The target was an L,D-transpeptidase from Gammaproteobacteria.

Target sequence: MPPAFARRCGRGLAPGAAWAPAVALCGALLLAPGQTAAAETWLLIDTGERVLQVMDGERAVHRFENIAIGRGGAASRRARGDTQTPLGTFRISSIREETRYHRFFGINYPALDDALRAHASGKIDDAELAAIRRAHELGREPPASTPLGGNIGIHGLGAGDPRVHEDFNWTDGCIALTNEQVDELSQWVRPRMIVVIR

Starting nanobody sequence, numbered sequentially rather than by an antibody scheme: QVQLQESGGGLVQPGGSLRLSCAASGSISSFKRMGWYRQDPGKGRELVALIFPDGQANYAGSVKGRFTISRDNAKNTVYLEMSSLKPEDTAVYYCNAFRYDGGGIAESFWGQGTQVTVSS

A model of the two together, with the target as the first chain:
């Protein structure tokens, strides 16, 4: 009776035992480990401390140090071309590998509240606001072509110089990690995951 | 293929000044950034200063306030103005230029280096 049973340790425990609690551990359900890895986690990016944390509720379960942001720093009201990283709450809108940056996790910048403020101040028109709103309604990445810009995400260095990354913010607005860090981060990242940039 | 040629190095007393130049064989407007690195014998190259296409500059802490990087797109040249030079600034200085090609492949170009020696 081969090892297939070992792979199923949590599952074979049920024959009428009134003992749920310890088995739940065994769970090993234990050991349904996927449950613990993905559910409810979110990303907290602290632009001042230059760290990205994987959060479960209020508890940090992992921490990436020495992240880089846009050359223009972080701002609540960034515009296309100003090289600033947007502050706010976003969701992962795309997950891809690419030659330039190794991996790219896009976020849904501009958020709807960014667009509403820009519209109220006249920086974007009705059609631009409607396009951004529609992207959010469809769970898609907003257009990058408005005066607010876009194509913001979390990515690696690709073949970029780690010495630049170590010492400076160097992006056009994205959050950069090393290639090793972004590979590790990919274990948590999922569509629609909340990303808070402060 | 872009070639970078440094010039302006030399021997100078502590407190002195030098201006390094990095002339590119082609347009520098396509680079995502250019910069100066320096190297002591037996060590890796240390980043000194960066300049971006919009003119923004960044400096290593050891040179901030004493060095100024600038660019002249018309001459395809990047400069490093060094003042208040100290013996620890002695090194070979290298120009670097970086960009991605159309396929997203990184291209990094280096000059041959110019010696700066600061000694009494």
């Amino acid at each position: 009776m081969p090892p297939a049973f070992a792979r199923r340790c949590g599952r074979g425990l049920a024959p009428g035992a009134a003992w749920a609690p310890a088995v739940a551990l065994c769970g090993a359900l234990l050991l349904a480990p996927g449950q613990t890895a993905a559910a409810e986690t979110w990303l907290l990016i602290d632009t001042g401390e230059r760290v990205l944390q994987v959060m479960d509720g209020e508890r940090a379960v992992h921490r990436f140090e020495n992240i880089a942001i846009g050359r223009g720093g972080a701002a609540s009201r960034r515009a296309r071309g100003d090289t600033q990283t947007p502050l706010g709450t976003f969701r992962i809108s795309s997950i891809r590998e690419e030659t330039r940056y190794h991996r790219f996790f896009g976020i849904n910048y501009p958020a709807l509240d960014d667009a509403l403020r820009a519209h109220a101040s006249g920086k974007i028109d009705d059609a631009e606001l409607a396009a951004i709103r529609r992207a959010h309604e469809l769970g898609r990445e907003p257009p990058a072509s408005t005066p607010l810009g876009g194509n913001i995400g979390i990515h690696g260095l690709g073949a970029g110089d780690p010495r630049v990354h170590e010492d400076f913010n160097w992006t056009d607005g994205c959050i950069a990690l090393t290639n090793e860090q972004v590979d590790e981060l990919s274990q948590w990242v999922r569509p629609r995951m909340i990303v808070v940039i402060r | 293929q872009v070639q970078l040629q440094e010039s302006g190095g030399g021997l100078v007393q502590p407190g002195g000044s030098l201006r390094l130049s990095c002339a590119a064989s082609g347009s520098i407007s396509s680079f995502k950034r250019m910069g100066w690195y320096r190297q002591d014998p037996g060590k890796g190259r240390e980043l000194v200063a960066l300049i971006f296409p919009d003119g923004q500059a960044n400096y290593a802490g050891s040179v901030k306030g004493r060095f100024t990087i600038s660019r002249d797109n018309a001459k395809n040249t990047v400069y490093l103005e060094m003042s208040s030079l100290k013996p620890e600034d002695t090194a070979v200085y290298y120009c670097n230029a970086f960009r991605y090609d159309g396929g997203g492949i990184a291209e990094s170009f280096w000059g041959q280096g110019t010696q700066v020696t600061v000694s009494s």

All structures and effects on binding described here were computed, and should be read as plausible predictions rather than measurements.

## Variant 1: P53S

P53S, in the binder's CDR2, scored below the starting design and was dropped. Neither proline nor serine made a lasting contact with the target, so the interface did not explain the result. Proline restricts the backbone and may have helped to hold the loop in shape.

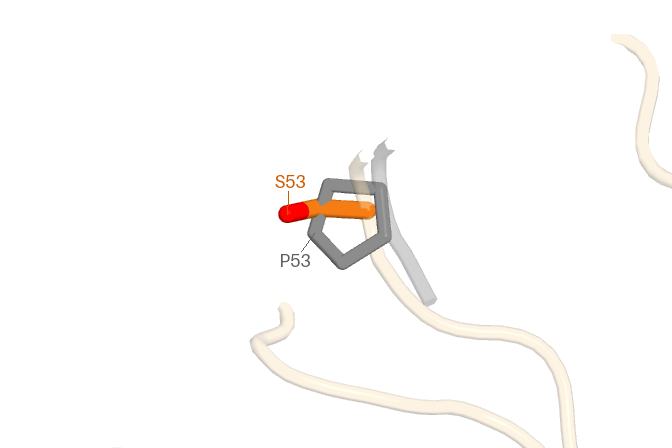
P53S, with the old side chain in gray and the new in orange; target residues, blue in the close-ups, are too distant to appear here. Each close-up shows one of several predicted models, with close polar atoms joined by dashes; the text goes by what most predictions agree on, which may be fewer bonds.

## Variant 2: K32Y+G103E

The pair K32Y+G103E scored far below the starting design. In CDR1, K32 had lain near the similarly charged target R100, while G103 in CDR3 had grazed target T99. The variant could not be placed reliably on the target, so its contacts were uncertain, and the loss could not be assigned to either change.

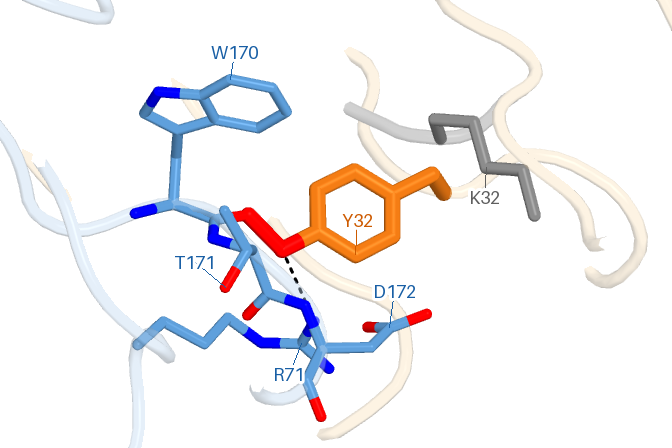
K32Y with target R71, W170, T171 and D172.

## Variant 3: Y100V

With Y100V in CDR3, the nanobody scored far below the starting design. Binder Y100 had rested against target R100 and Y101, whereas the valine variant had no dependable binding mode. A short, branched side chain probably could not replace the broad surface that a ring offers to arginine and tyrosine.

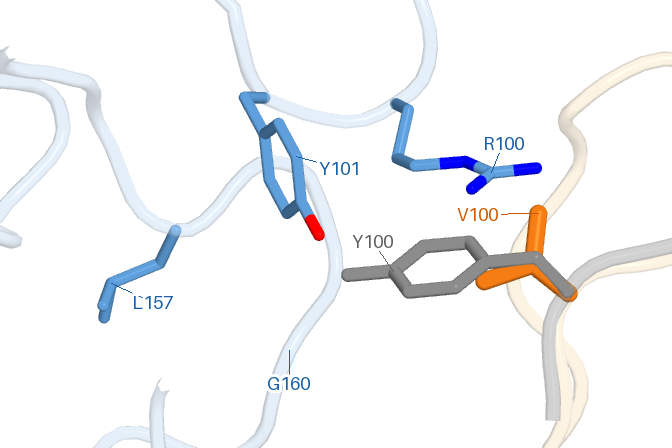
Y100V superimposed on the earlier pose, with target R100, Y101, L157 and G160.

## Variant 4: F52K

The CDR2 change F52K also scored far below the starting design. The phenylalanine had packed against target R71 and W170, and with lysine the binder's placement became uncertain. Losing the ring and introducing a positive charge beside an arginine were both plausible causes.

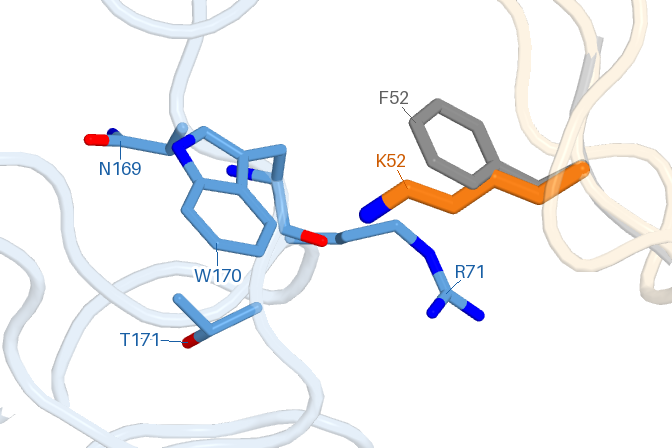
F52K superimposed on the earlier pose, with target R71, N169, W170 and T171.

## Variant 5: N58G

N58G, in CDR2, scored above the starting design and became the working design. Asparagine had packed against target F168, which glycine only brushed, and binder Q56 lost its hydrogen bond to the backbone of target R71. These losses did not account for the gain. Glycine may have relieved crowding or allowed a more favorable backbone conformation.

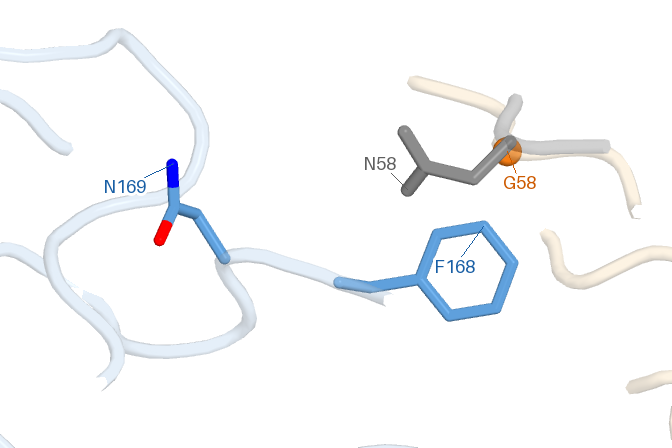
N58G with target F168 and N169.

## Variant 6: K32Y

Made alone, K32Y scored below the working design. Binder K32 by then formed a salt bridge with target D172. Tyrosine instead lay against target W170 and hydrogen-bonded to its backbone, but these contacts apparently did not compensate for the lost charge pair.

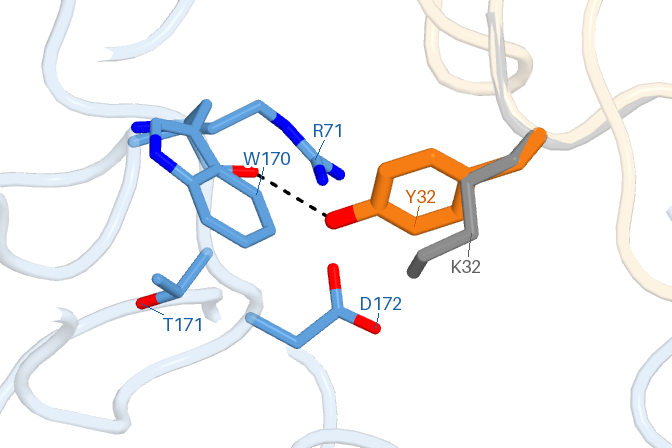
K32Y in overlaid binders, with target R71, W170, T171 and D172.

## Variant 7: D54T

The variant carrying D54T in CDR2 scored below the working design. Aspartate had formed a salt bridge with target R71, which the neutral threonine scarcely reached. Although binder Q56 gained a hydrogen bond to the same arginine, the result suggested that a negative charge served better there.

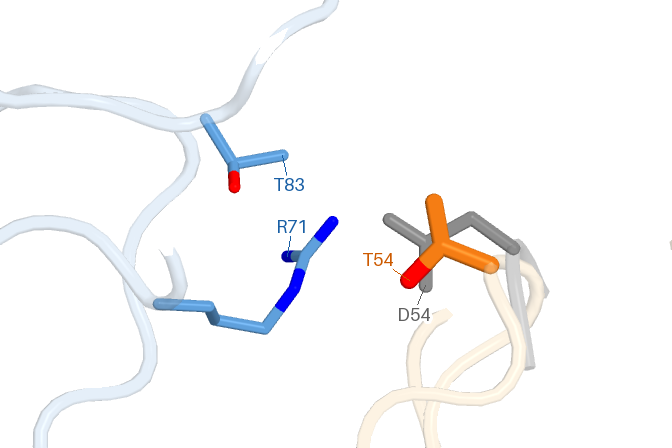
D54T with target R71 and T83.

## Variant 8: R33V+Y59N

Together, R33V+Y59N scored far below the working design. R33 in CDR1 had packed against target V164, and Y59 in CDR2 had made glancing contact with target F168. No trustworthy arrangement of the new complex emerged. Shortening the arginine may have removed useful packing, but the two changes were not separated.

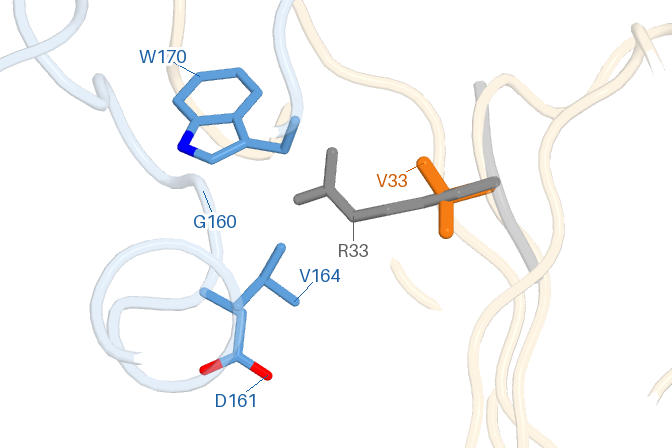
R33V superimposed on the earlier pose, with target G160, D161, V164 and W170.

## Variant 9: D54Y+I105L

D54Y+I105L scored far below the working design. Binder Y54 had no stable target contact to replace the salt bridge to R71, although L105 in CDR3 met target T99 more fully than isoleucine had. Binder Q56 again gained a hydrogen bond to target R71. Given the result of D54T, the missing charge probably contributed, while the effect of I105L remained unresolved.

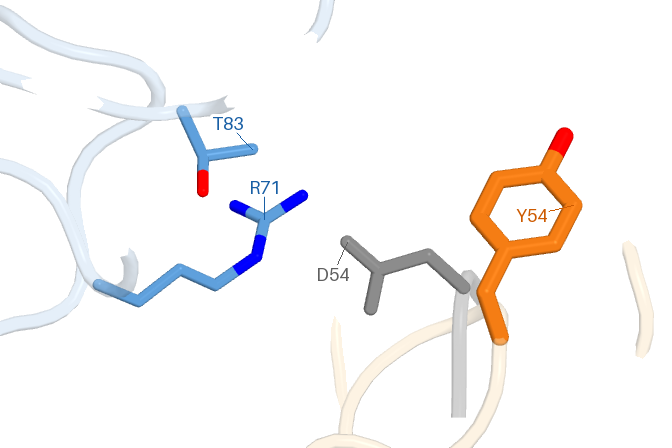
D54Y with target R71 and T83.

## Variant 10: Y59V+Y100L

With Y59V+Y100L, the binder scored below the working design. Its position 59 only skimmed target F168 with either side chain. Leucine at binder position 100 still lay against target R100 but lacked the hydrogen bond that tyrosine had made to that residue's backbone. Loss of the bond or the ring offered a possible explanation, though Y59V could also have mattered.

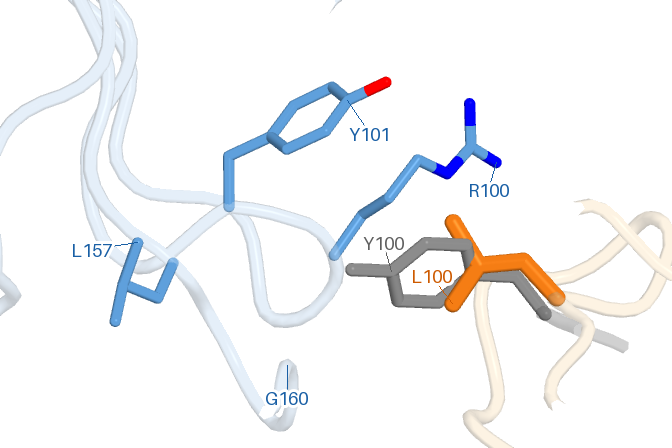
Y100L with target R100, Y101, L157 and G160.

## Variant 11: R33Y+Q56M

The combination R33Y+Q56M scored below the working design. Binder Y33 kept the packing against target V164 and added a hydrogen bond to the backbone of target D161, while M56, like glutamine, rested against target R71. Binder K32 and F98 also gained packing against target W170 and A159, respectively. The contacts therefore gave no clear reason for the decline.

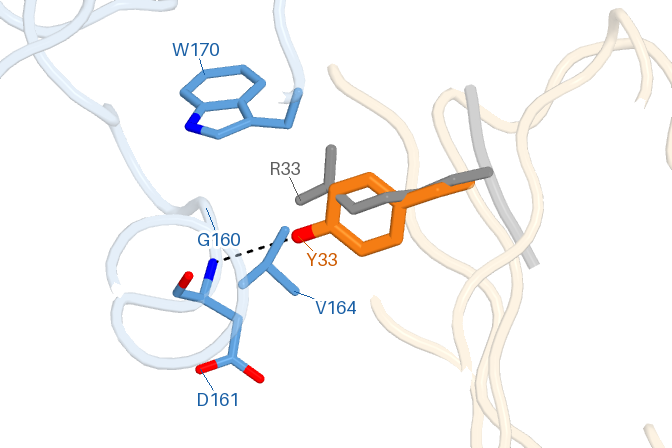
R33Y with target G160, D161, V164 and W170.

## Variant 12: G58F+Y100Q

G58F+Y100Q scored far below the working design. Where glycine had only brushed target F168, binder F58 packed against both F168 and R71. Binder Q100 preserved tyrosine's packing and hydrogen bond with target R100, and binder Q56 gained a hydrogen bond to target R71. The contacts alone did not explain the drop. Earlier variants suggested that bulk at position 58 and loss of the ring at position 100 might each have been costly.

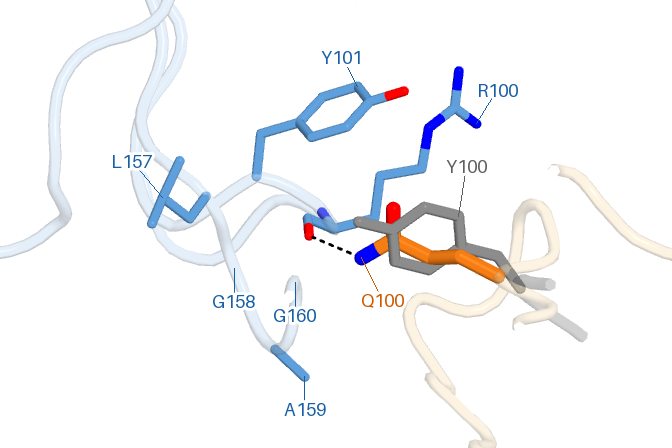
Y100Q with target R100, Y101 and L157 to G160.

## Variant 13: D101L+I105G

The CDR3 pair D101L+I105G scored above the working design, and both changes were carried forward alongside N58G. Binder D101 had made no persistent contact, whereas leucine lightly touched target R100. Glycine gave up isoleucine's slight contact with target T99, and binder F98 gained packing against target A159. The loop may have settled more favorably against the target, but neither change could be credited alone.

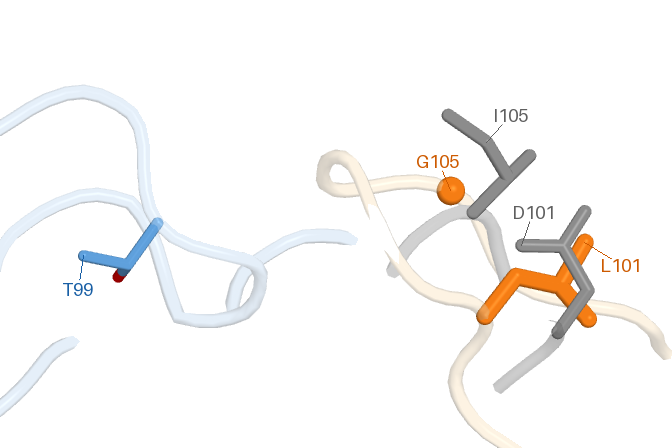
D101L+I105G with target T99.

## Variant 14: K32Y

Repeated on the new working design, K32Y scored below it. Lysine had packed against target W170 and formed a salt bridge with target D172, despite lying near the positive target R71. Tyrosine retained the packing and hydrogen-bonded to the W170 backbone. As in variant 6, the salt bridge appeared to be the more valuable interaction.

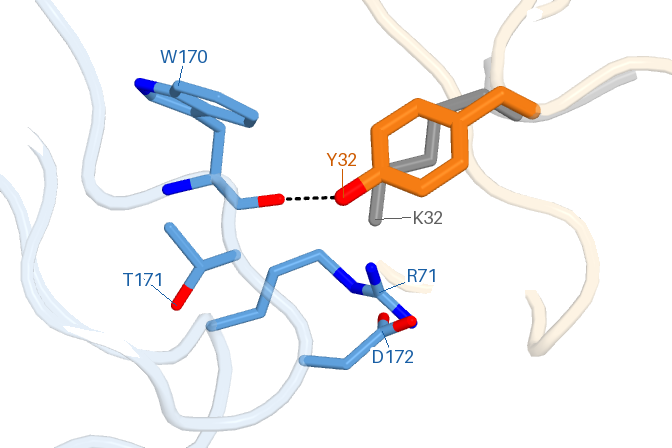
K32Y beside target R71, W170, T171 and D172.

## Variant 15: L50A+G104D

The changes L50A+G104D scored far below the working design. L50 in CDR2 had packed against target V164 and F168, and G104 in CDR3 had grazed target T99 and R100. In the variant the binder shifted, leaving A50 in faint contact with target A127 and D104 without a consistent partner. Reduced hydrophobic packing, a less flexible and newly charged CDR3 position, or both may have displaced it.

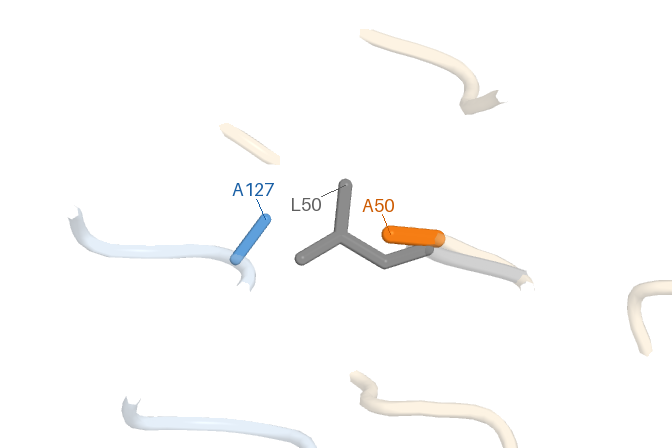
L50A with the old binder superimposed on the new pose, beside target A127.

## The resulting design and the target's preferences

The best design was variant 13, which carried N58G+D101L+I105G. It scored far above the starting design, and its interface was predicted with confidence.

Final sequence: QVQLQESGGGLVQPGGSLRLSCAASGSISSFKRMGWYRQDPGKGRELVALIFPDGQAGYAGSVKGRFTISRDNAKNTVYLEMSSLKPEDTAVYYCNAFRYLGGGGAESFWGQGTQVTVSS

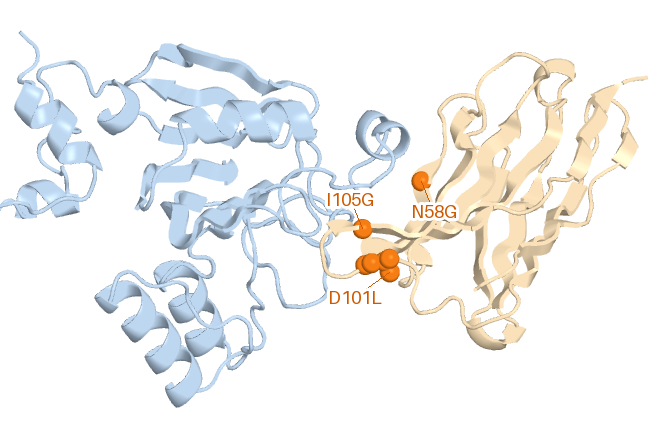
The whole final complex, with the target in pale blue, the binder in pale orange and the side chains that differ from the start as orange spheres.

In the modelled interface, binder L47 and L50 covered target V164 and F168, with binder R33 also against V164. Framework Y37 hydrogen-bonded to target D161, framework R45 made a backbone hydrogen bond with target R163, and binder F98 lay over target A159 and G160. Binder positions 37, 45, 47 and 98 were never varied, so their preferences remained untested.

The predictions favored aromatic side chains at binder positions 52 and 100: phenylalanine against target R71 and W170, and tyrosine against target R100 and Y101, where it also hydrogen-bonded to the L157 backbone in the final design. They favored complementary charges, with binder K32 facing target D172 and binder D54 facing target R71. Where the binder made little direct contact, they preferred P53, G58, and L101 together with G105.

The predictions disfavored removing either salt bridge or either of those rings and, on the less certain evidence of paired changes, shortening binder R33 or L50. Additional contacts alone were a poor guide to stronger predicted binding.